Antibody edits against an LtfC/p132/Gp6 beta-sandwich protein

The target is an LtfC/p132/Gp6 beta-sandwich domain-containing protein, or possibly one domain of it.

Target sequence: MDYTDIGAPQQRIRIWLKRGSPLRFALSPVTLPAGATVTLEAGARSFPATVTADSVSWRIEPADADLIPDRAVVRIRCMFLDDPTTVEPWLKGVVARDD

The binder is an antibody Fv, starting from: VH: QVQLVESGPEMRKPGESLKISCKTSGYSFDRHPIAWVRQLPGKGLQWMGIISANKEFIRYHPSVQGHVTMSTDSSLTTAYLQWSSLKASDTGIYYCARLVYYSGSDNKNDSWGQGTLVTVSS VL: DIQLTQSPDSLAVSLGERATINCKSSQSLALPGFNISLLAWYQHKSGQPPKLLFFWATYRASGVSDRFSGSGSGTDFTLTIDNLQAEDVALYYCQHLYSKRFNFGQGTKLEIK

Predicted structure:
Amino acid sequence: MDYTDIGAPQQRIRIWLKRGSPLRFALSPVTLPAGATVTLEAGARSFPATVTADSVSWRIEPADADLIPDRAVVRIRCMFLDDPTTVEPWLKGVVARDD
Amino acid sequence: QVQLVESGPEMRKPGESLKISCKTSGYSFDRHPIAWVRQLPGKGLQWMGIISANKEFIRYHPSVQGHVTMSTDSSLTTAYLQWSSLKASDTGIYYCARLVYYSGSDNKNDSWGQGTLVTVSS
Amino acid sequence: DIQLTQSPDSLAVSLGERATINCKSSQSLALPGFNISLLAWYQHKSGQPPKLLFFWATYRASGVSDRFSGSGSGTDFTLTIDNLQAEDVALYYCQHLYSKRFNFGQGTKLEIK
Repeated sequence: MDYTDIGAPQQRIRIWLKRGSPLRFALSPVTLPAGATVTLEAGARSFPATVTADSVSWRIEPADADLIPDRAVVRIRCMFLDDPTTVEPWLKGVVARDD
Repeated sequence: QVQLVESGPEMRKPGESLKISCKTSGYSFDRHPIAWVRQLPGKGLQWMGIISANKEFIRYHPSVQGHVTMSTDSSLTTAYLQWSSLKASDTGIYYCARLVYYSGSDNKNDSWGQGTLVTVSS
Repeated sequence: DIQLTQSPDSLAVSLGERATINCKSSQSLALPGFNISLLAWYQHKSGQPPKLLFFWATYRASGVSDRFSGSGSGTDFTLTIDNLQAEDVALYYCQHLYSKRFNFGQGTKLEIK
């Protein structure tokens, strides 16, 4: 990942989806505080990441991935175990379909 | 396979000490905090507290703060709940849990120990 | 501190009918800018650990029957059980993970009428 200046816009991504295929990807290396979670929002749906010691990953099966519309807004955000829960935006983007 | 295995049932008298354990496996212990939840006789579920493996985050419910101590041993991937002086009112079932809100393993489920029955009577 | 109040405290429902359990939070559990609320539903049967039914108010946990549904956001939440079965007899709890203390509601006892 490119380093950004304080206050810079979120990095932008494009997620390509194919009908019938799972959406799989990971961000690594990533080190999170204990209790932190990462979510992928795409359209009206939210998907928690699998968090390991040094990565966050998603596998979204076709039954769910096929329901995400072309040009849906994508957000990846980290939620921290704080009082109250706090949120850090990581990535913003859009879905692209070749249909 | 995520597993939380608690130590066996305990029988004690008031004033005695006790330390119960929750051995974890199948996930990164250092990544995911352990919560303790109890059910006292005739009562509902009561959240007691949460502890991270490195003890960076420790939070007790006020009703048990100063009475119980939560701790961890990362080399054994084990969480502990401890009393220095038990009361009869501590009788109940004690659960450890890894809650889904703060877990990346199995995005659609949490994991619970089987429960430890603690009986405190004269 | 956030308090969760369930209603009713107990209910009896005939087999095959619908059971409805409400949970009200003393303050919003919704994260600003998010479409999730930090509330969970649990089923607790004697002699077993609690079983997660829903997280983020409306997201079904693995292995939970589609007869169960979770709805609501912010401060008002509902657990609904359609086509009630004998195995659904249990205590039901809501819980939040929004702030300082991750309190459960007081519980709702569900019985067969």

The starting site spans the target's strand residues T39, S46, P48, R77, M79 and V87 and its loops around G35, A53 and L81 to T85. Binder residues are marked VH or VL and numbered sequentially along each chain; unmarked residues are the target's. All structures and binding outcomes here are computer predictions, not measurements. Each mutant is made from, and compared with, the best design so far, called the reference.

1. Q: What does VH S103→I do in CDR-H3? A: Predicted affinity falls. The serine only grazes T37, and with isoleucine the complex cannot be modelled reliably. So faint a contact leaves the loss unexplained.

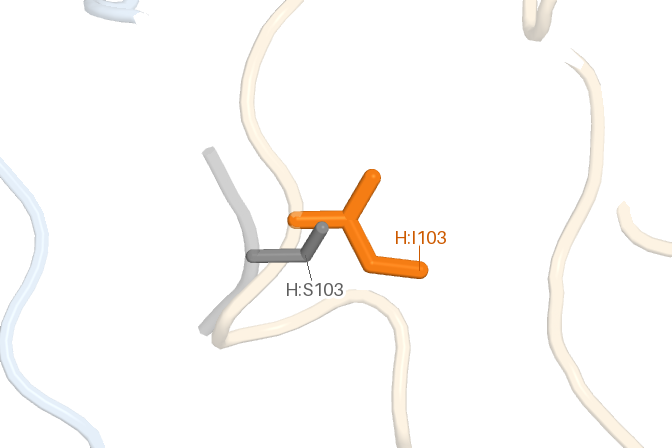
VH S103→I, with the old side chain gray and the new one orange; target residues, blue in these close-ups, are too distant to be drawn. Only one of the repeated predictions is pictured each time, with dashes for its possible hydrogen bonds; the description keeps to bonds found in a majority of the models.

2. Q: How does VH N107→W + VL I36→D + VL L97→M + VL S99→V fare? A: It is predicted to bind far worse, and no dependable pose emerges. In the reference, VH N107 hydrogen-bonds to the P48 backbone, VL S99 rests on P84, and VL I36 and VL L97 hardly reach the target. Losing the asparagine's bond may matter, but no edit is isolated.

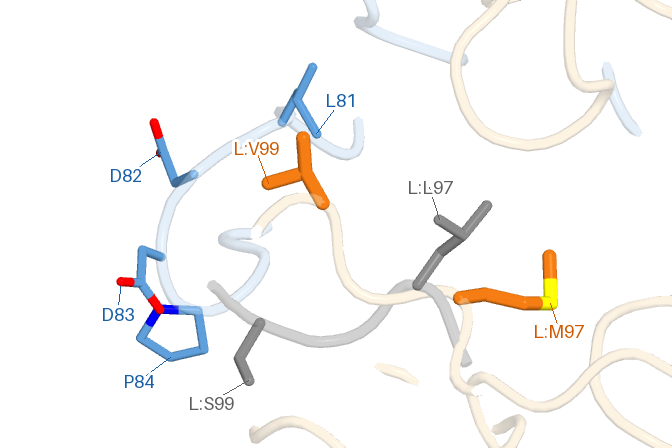
VL S99→V and VL L97→M laid onto the earlier pose, beside L81 to P84.

3. Q: What follows from VL I36→L + VL F102→W? A: The pair is predicted to be damaging. VL I36 brushes S46 and M79, and VL F102 lies against L81, while the mutant's placement is uncertain. Both edits stay hydrophobic, so shape or bulk may be the problem.

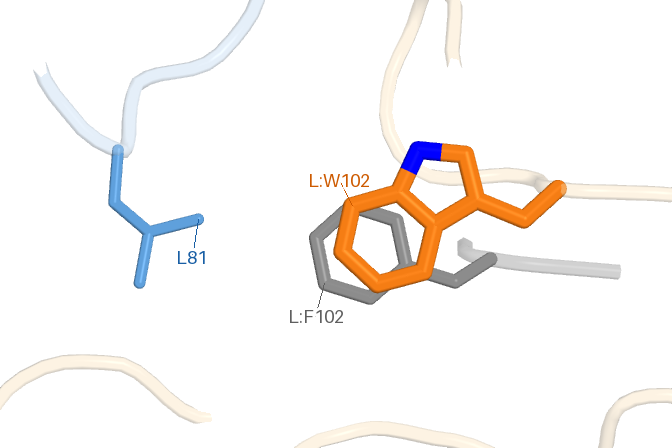
VL F102→W beside L81.

4. Q: What happens with VH G104→Q + VH N107→V in CDR-H3? A: Predicted affinity decreases sharply, with no trustworthy pose. The glycine skims A49 to V51, where glutamine may not fit, and valine's side chain cannot make the asparagine's hydrogen bond to P48. Either could be responsible.

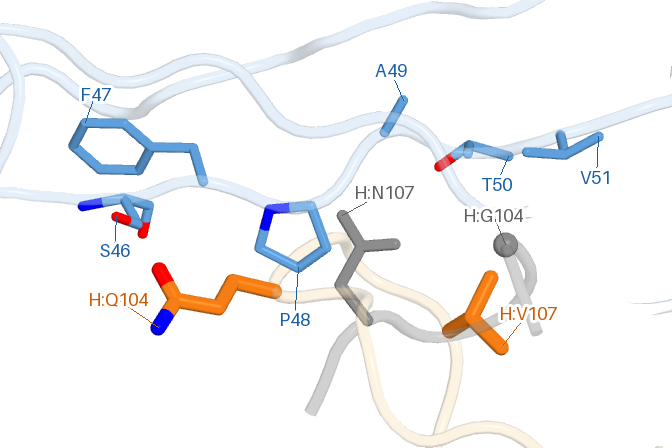
VH G104→Q and VH N107→V laid onto the earlier pose, beside S46 to V51.

5. Q: What is the effect of VH R59→N + VL F34→L + VL L38→I + VL F102→K? A: The edits are predicted to be tolerated, with no clear change, so the reference stays. VL L34 keeps R77 and V87 and adds M79, while VH P33 gains L81. VL I38 loses T85, VL K102 loses L81, and VH N59 gives up a marginal contact with D83. Gains and losses may cancel.

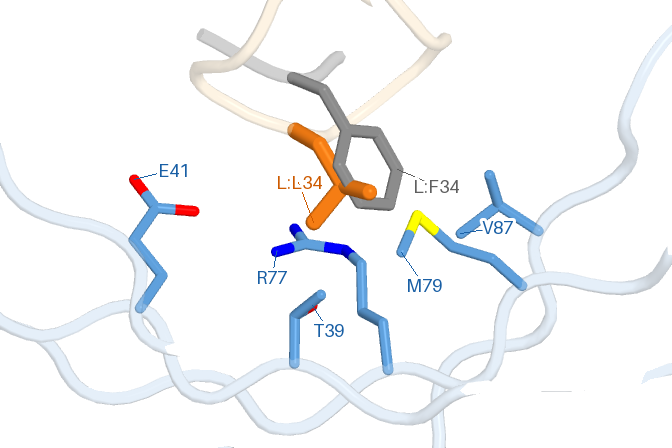
VL F34→L among T39, E41, R77, M79 and V87.

6. Q: How does VL Y98→H in CDR-L3 compare? A: It is expected to be a weaker binder. The tyrosine sits against P84 while its backbone hydrogen-bonds to T85; with histidine, the pose is in doubt. A smaller, more polar ring may cover the proline less well.

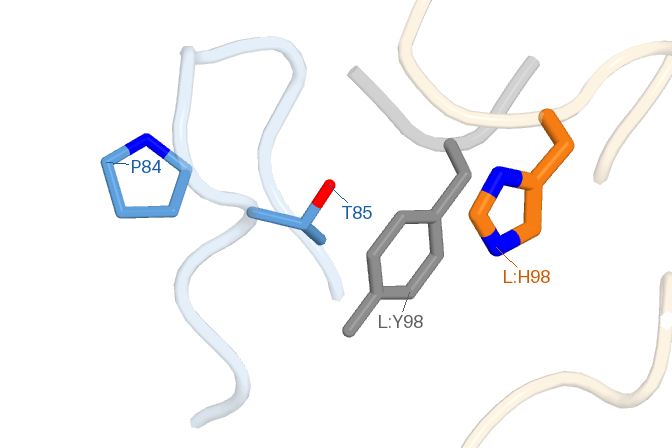
VL Y98→H beside P84 and T85.

7. Q: What comes of VH R31→L + VL F34→M? A: Predicted affinity rises greatly, and this mutant becomes the reference. VH L31 gives up the arginine's hydrogen bonds to the L32, T52 and A53 backbone, keeps the backbone bond with G35, and nestles against V51, T52 and A53. VL M34 adds M79 to its contacts with R77 and V87, and VL W56 gains F47. Nonpolar packing plausibly suits both patches, though neither edit can be credited alone.

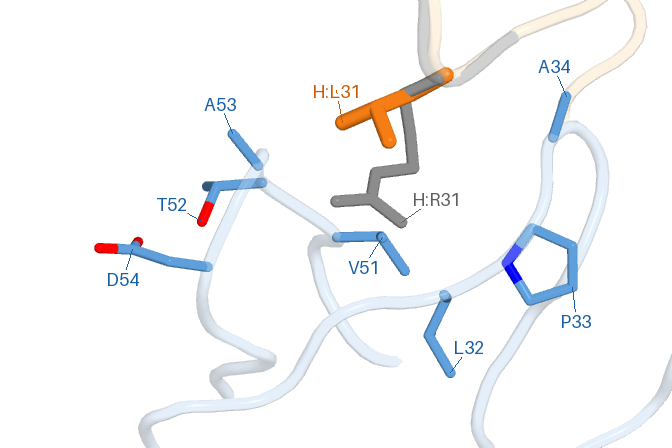
VH R31→L between L32 to A34 and V51 to D54.

8. Q: What does VL K100→L do in CDR-L3? A: It is predicted to be advantageous and is carried forward. The lysine lies against D83 without a salt bridge, whereas leucine spreads across L81, D82 and D83, and VH R59 now forms a salt bridge with D83. Leucine probably covers this loop better while leaving the charge pairing to the arginine.

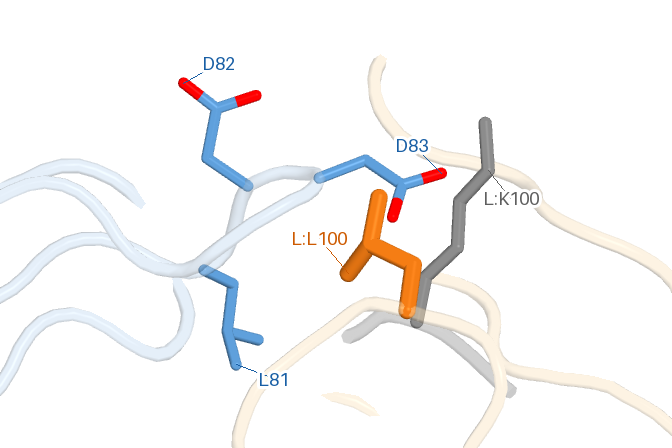
VL K100→L against L81, D82 and D83.

9. Q: How does VH L31→T + VH P33→E in CDR-H1 fare? A: A much weaker binder is expected, and no convincing pose is found. In the reference, VH L31 leans on T52 and A53, and VH P33 on A34 and G35. A smaller polar residue and an acid probably suit this uncharged surface poorly.

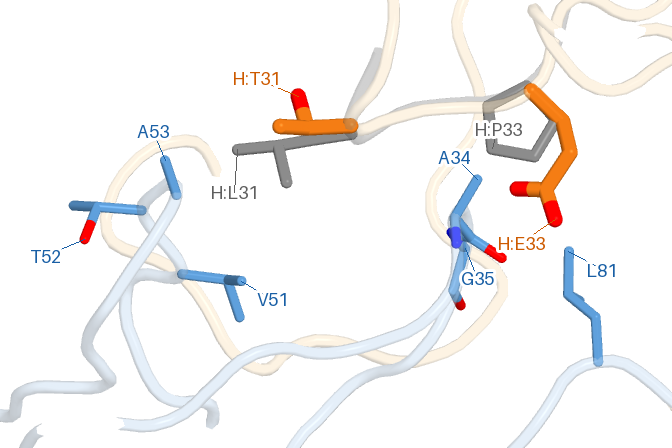
VH L31→T and VH P33→E laid onto the earlier pose, near A34, G35, V51 to A53 and L81.

10. Q: What happens with VH Y101→K + VL Y59→R? A: Predicted affinity falls steeply. VL Y59 lies on S46 and hydrogen-bonds to its backbone, but the arginine finds no lasting partner. VH K101 swaps faint contacts with T37, M79 and T85 for one with D82. The binder shifts, losing the VH R59 salt bridge and the VL M34 and VL I36 contacts with M79. Neither new charge appears to compensate for the ring it replaces.

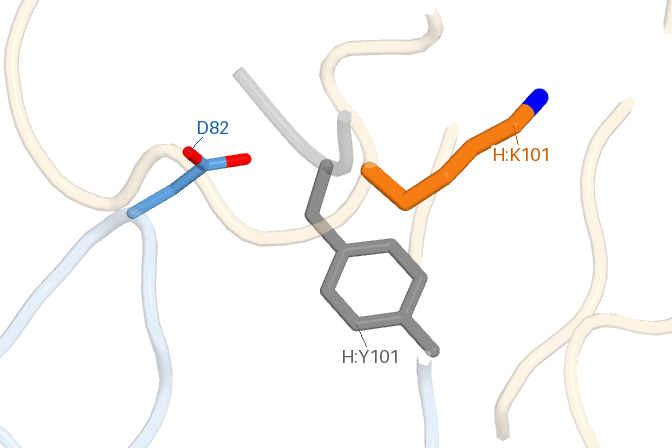
VH Y101→K near D82, with the old binder laid onto the new pose.

11. Q: What follows from VH H32→S + VH A53→P + VH Y102→T + VL G33→D? A: The mutant is predicted to bind better and becomes the reference. VH T102 trades packing on V51 for a light touch on P48, VL D33 loses the glycine's backbone bond to R77, and the other edited positions have no stable contact before or after. The pose moves: VL M34 takes over the R77 bond and reaches P89, and VL I36 meets V87. The VH R59 salt bridge goes, as do the contacts of VL L31 with T85 and VL M34 with M79. The benefit seems to lie in this repositioning, which cannot be traced to one edit.

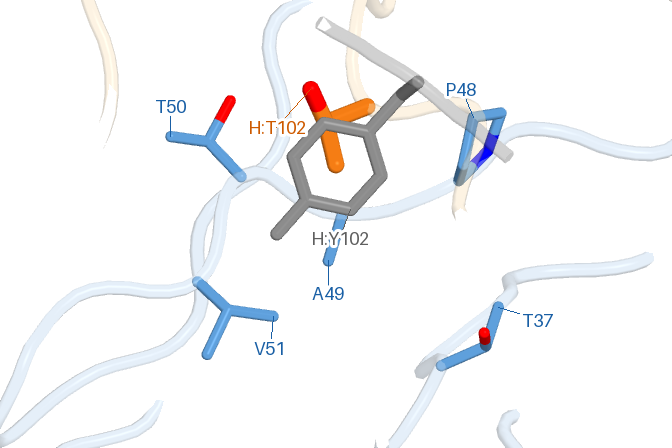
VH Y102→T near T37 and P48 to V51.

12. Q: What is the effect of VH I50→V + VL Y59→W + VL S62→Y + VL Y98→D? A: The combination is predicted to be severely damaging. VL Y59 now spans E41 and A44 to S46 and hydrogen-bonds to R77; tryptophan lies along S46 to P48 instead. VL Y62 loses the serine's bond to D64, VL D98 still bonds to T85 but leaves P84, and VH V50 loses a slight contact with L81. The pose shifts and VL M34 releases R77 and P89, so the cost is probably shared.

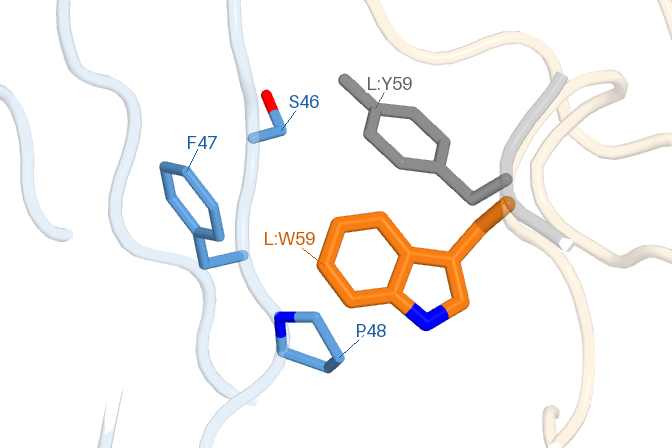
VL Y59→W along S46, F47 and P48, with the old binder laid onto the new pose.

13. Q: How does VL Y98→F compare? A: Predicted affinity is essentially unchanged, and the tyrosine is retained. Phenylalanine still covers P84, the backbone bonds to T85 drop out, and VH I50 gains L81. Together with the histidine and aspartate mutants, this suggests that the hydrophobic ring matters more than the hydroxyl.

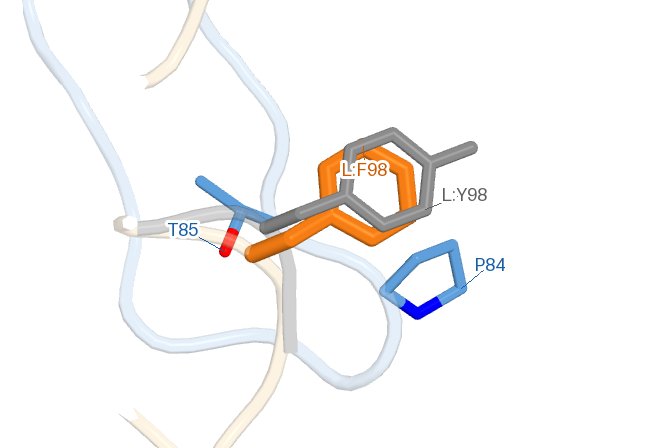
VL Y98→F beside P84 and T85.

14. Q: What comes of VL I36→V + VL F102→R? A: Predicted affinity decreases. Valine leaves V87 and only skims S46, while arginine keeps just a trace of the phenylalanine's contact with L81. As the binder moves, VL M34 loses R77 and P89, and VL F55 loses T39. Since the mutant with VL K102 is tolerated, the shortened isoleucine may matter more, but that remains untested.

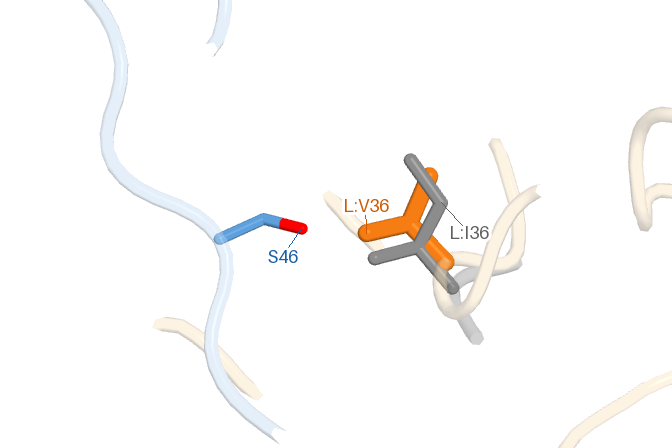
VL I36→V near S46, with the old binder laid onto the new pose.

15. Q: How does VH V100→G + VL Y59→N fare? A: It is predicted to bind much worse. Asparagine barely reaches S46, giving up the tyrosine's broad packing and bond to R77, and glycine loses the valine's faint contacts with G35 and T37. The pose changes, taking VL M34 off P89 and VL I36 off V87. Tyrosine's shape is probably hard to replace, though it is never edited alone.

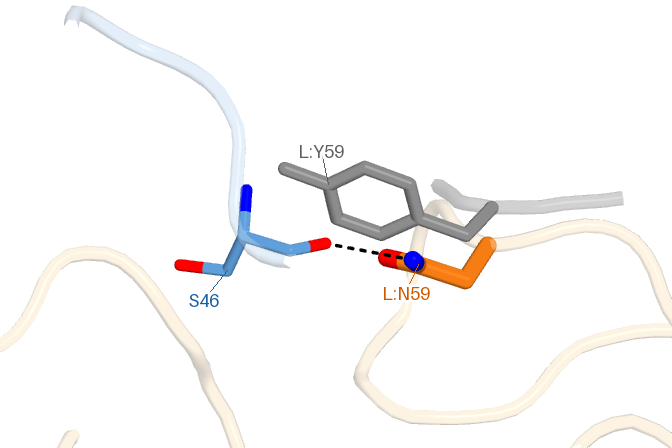
VL Y59→N near S46, with the old binder laid onto the new pose.

16. Q: What does VL L31→T do in CDR-L1? A: Predicted affinity drops substantially. Threonine touches V87 just as leucine does, so the local contact does not explain the loss. Elsewhere, VH P33 and VH F57 lose L81, and VL M34 loses its bond to R77, despite new contacts with F47, R77 and E41. Leucine may help seat the whole interface.

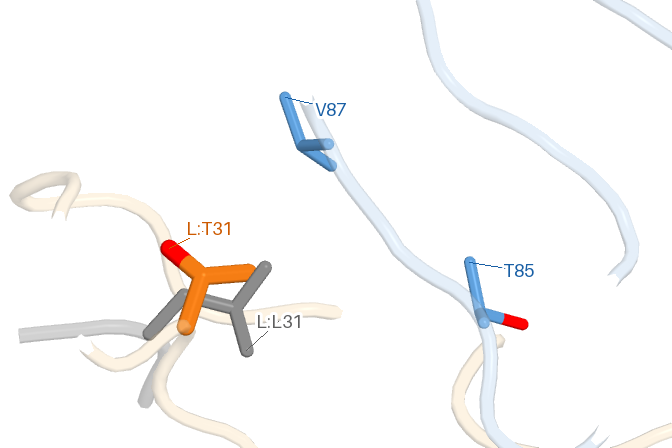
VL L31→T beside T85 and V87.

The best design is mutant 11, which has a confidently modelled interface and is predicted to bind far better than the start. It carries VH R31→L + VH H32→S + VH A53→P + VH Y102→T + VL G33→D + VL F34→M + VL K100→L.

Its sequence: VH: QVQLVESGPEMRKPGESLKISCKTSGYSFDLSPIAWVRQLPGKGLQWMGIISPNKEFIRYHPSVQGHVTMSTDSSLTTAYLQWSSLKASDTGIYYCARLVYTSGSDNKNDSWGQGTLVTVSS VL: DIQLTQSPDSLAVSLGERATINCKSSQSLALPDMNISLLAWYQHKSGQPPKLLFFWATYRASGVSDRFSGSGSGTDFTLTIDNLQAEDVALYYCQHLYSLRFNFGQGTKLEIK

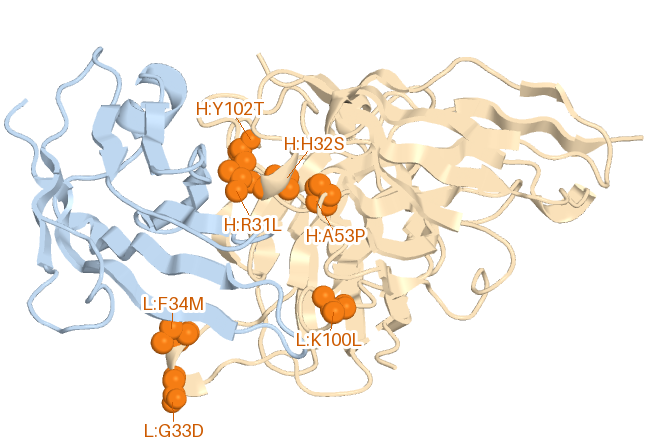
The final complex, with the target pale blue, the binder pale orange and side chains that differ from the start as orange spheres.

The predictions favor broad nonpolar coverage of this target, edged with hydrogen bonds. Around L81, that means leucine at VL 100, supported by VH P33, VH F57, VH L99 and VL F102. P84 suits tyrosine or phenylalanine at VL 98. The V87 and P89 patch is best served by leucine at VL 31, methionine at VL 34 and isoleucine at VL 36, while V51 and T52 suit leucine at VH 31. Across the strands, VL F55, VL W56 and VL Y59 supply aromatic packing, with the tyrosine also bonding to R77. VL S62 bonds to D64, and VL D66 pairs with R45.

The clearest edits to avoid, each tested alone, are VL L31→T, VL Y98→H and VH S103→I. With less certainty, the predictions also disfavor replacing VL Y59 or VL I36, and putting polar or charged side chains at VH 31 and VH 33.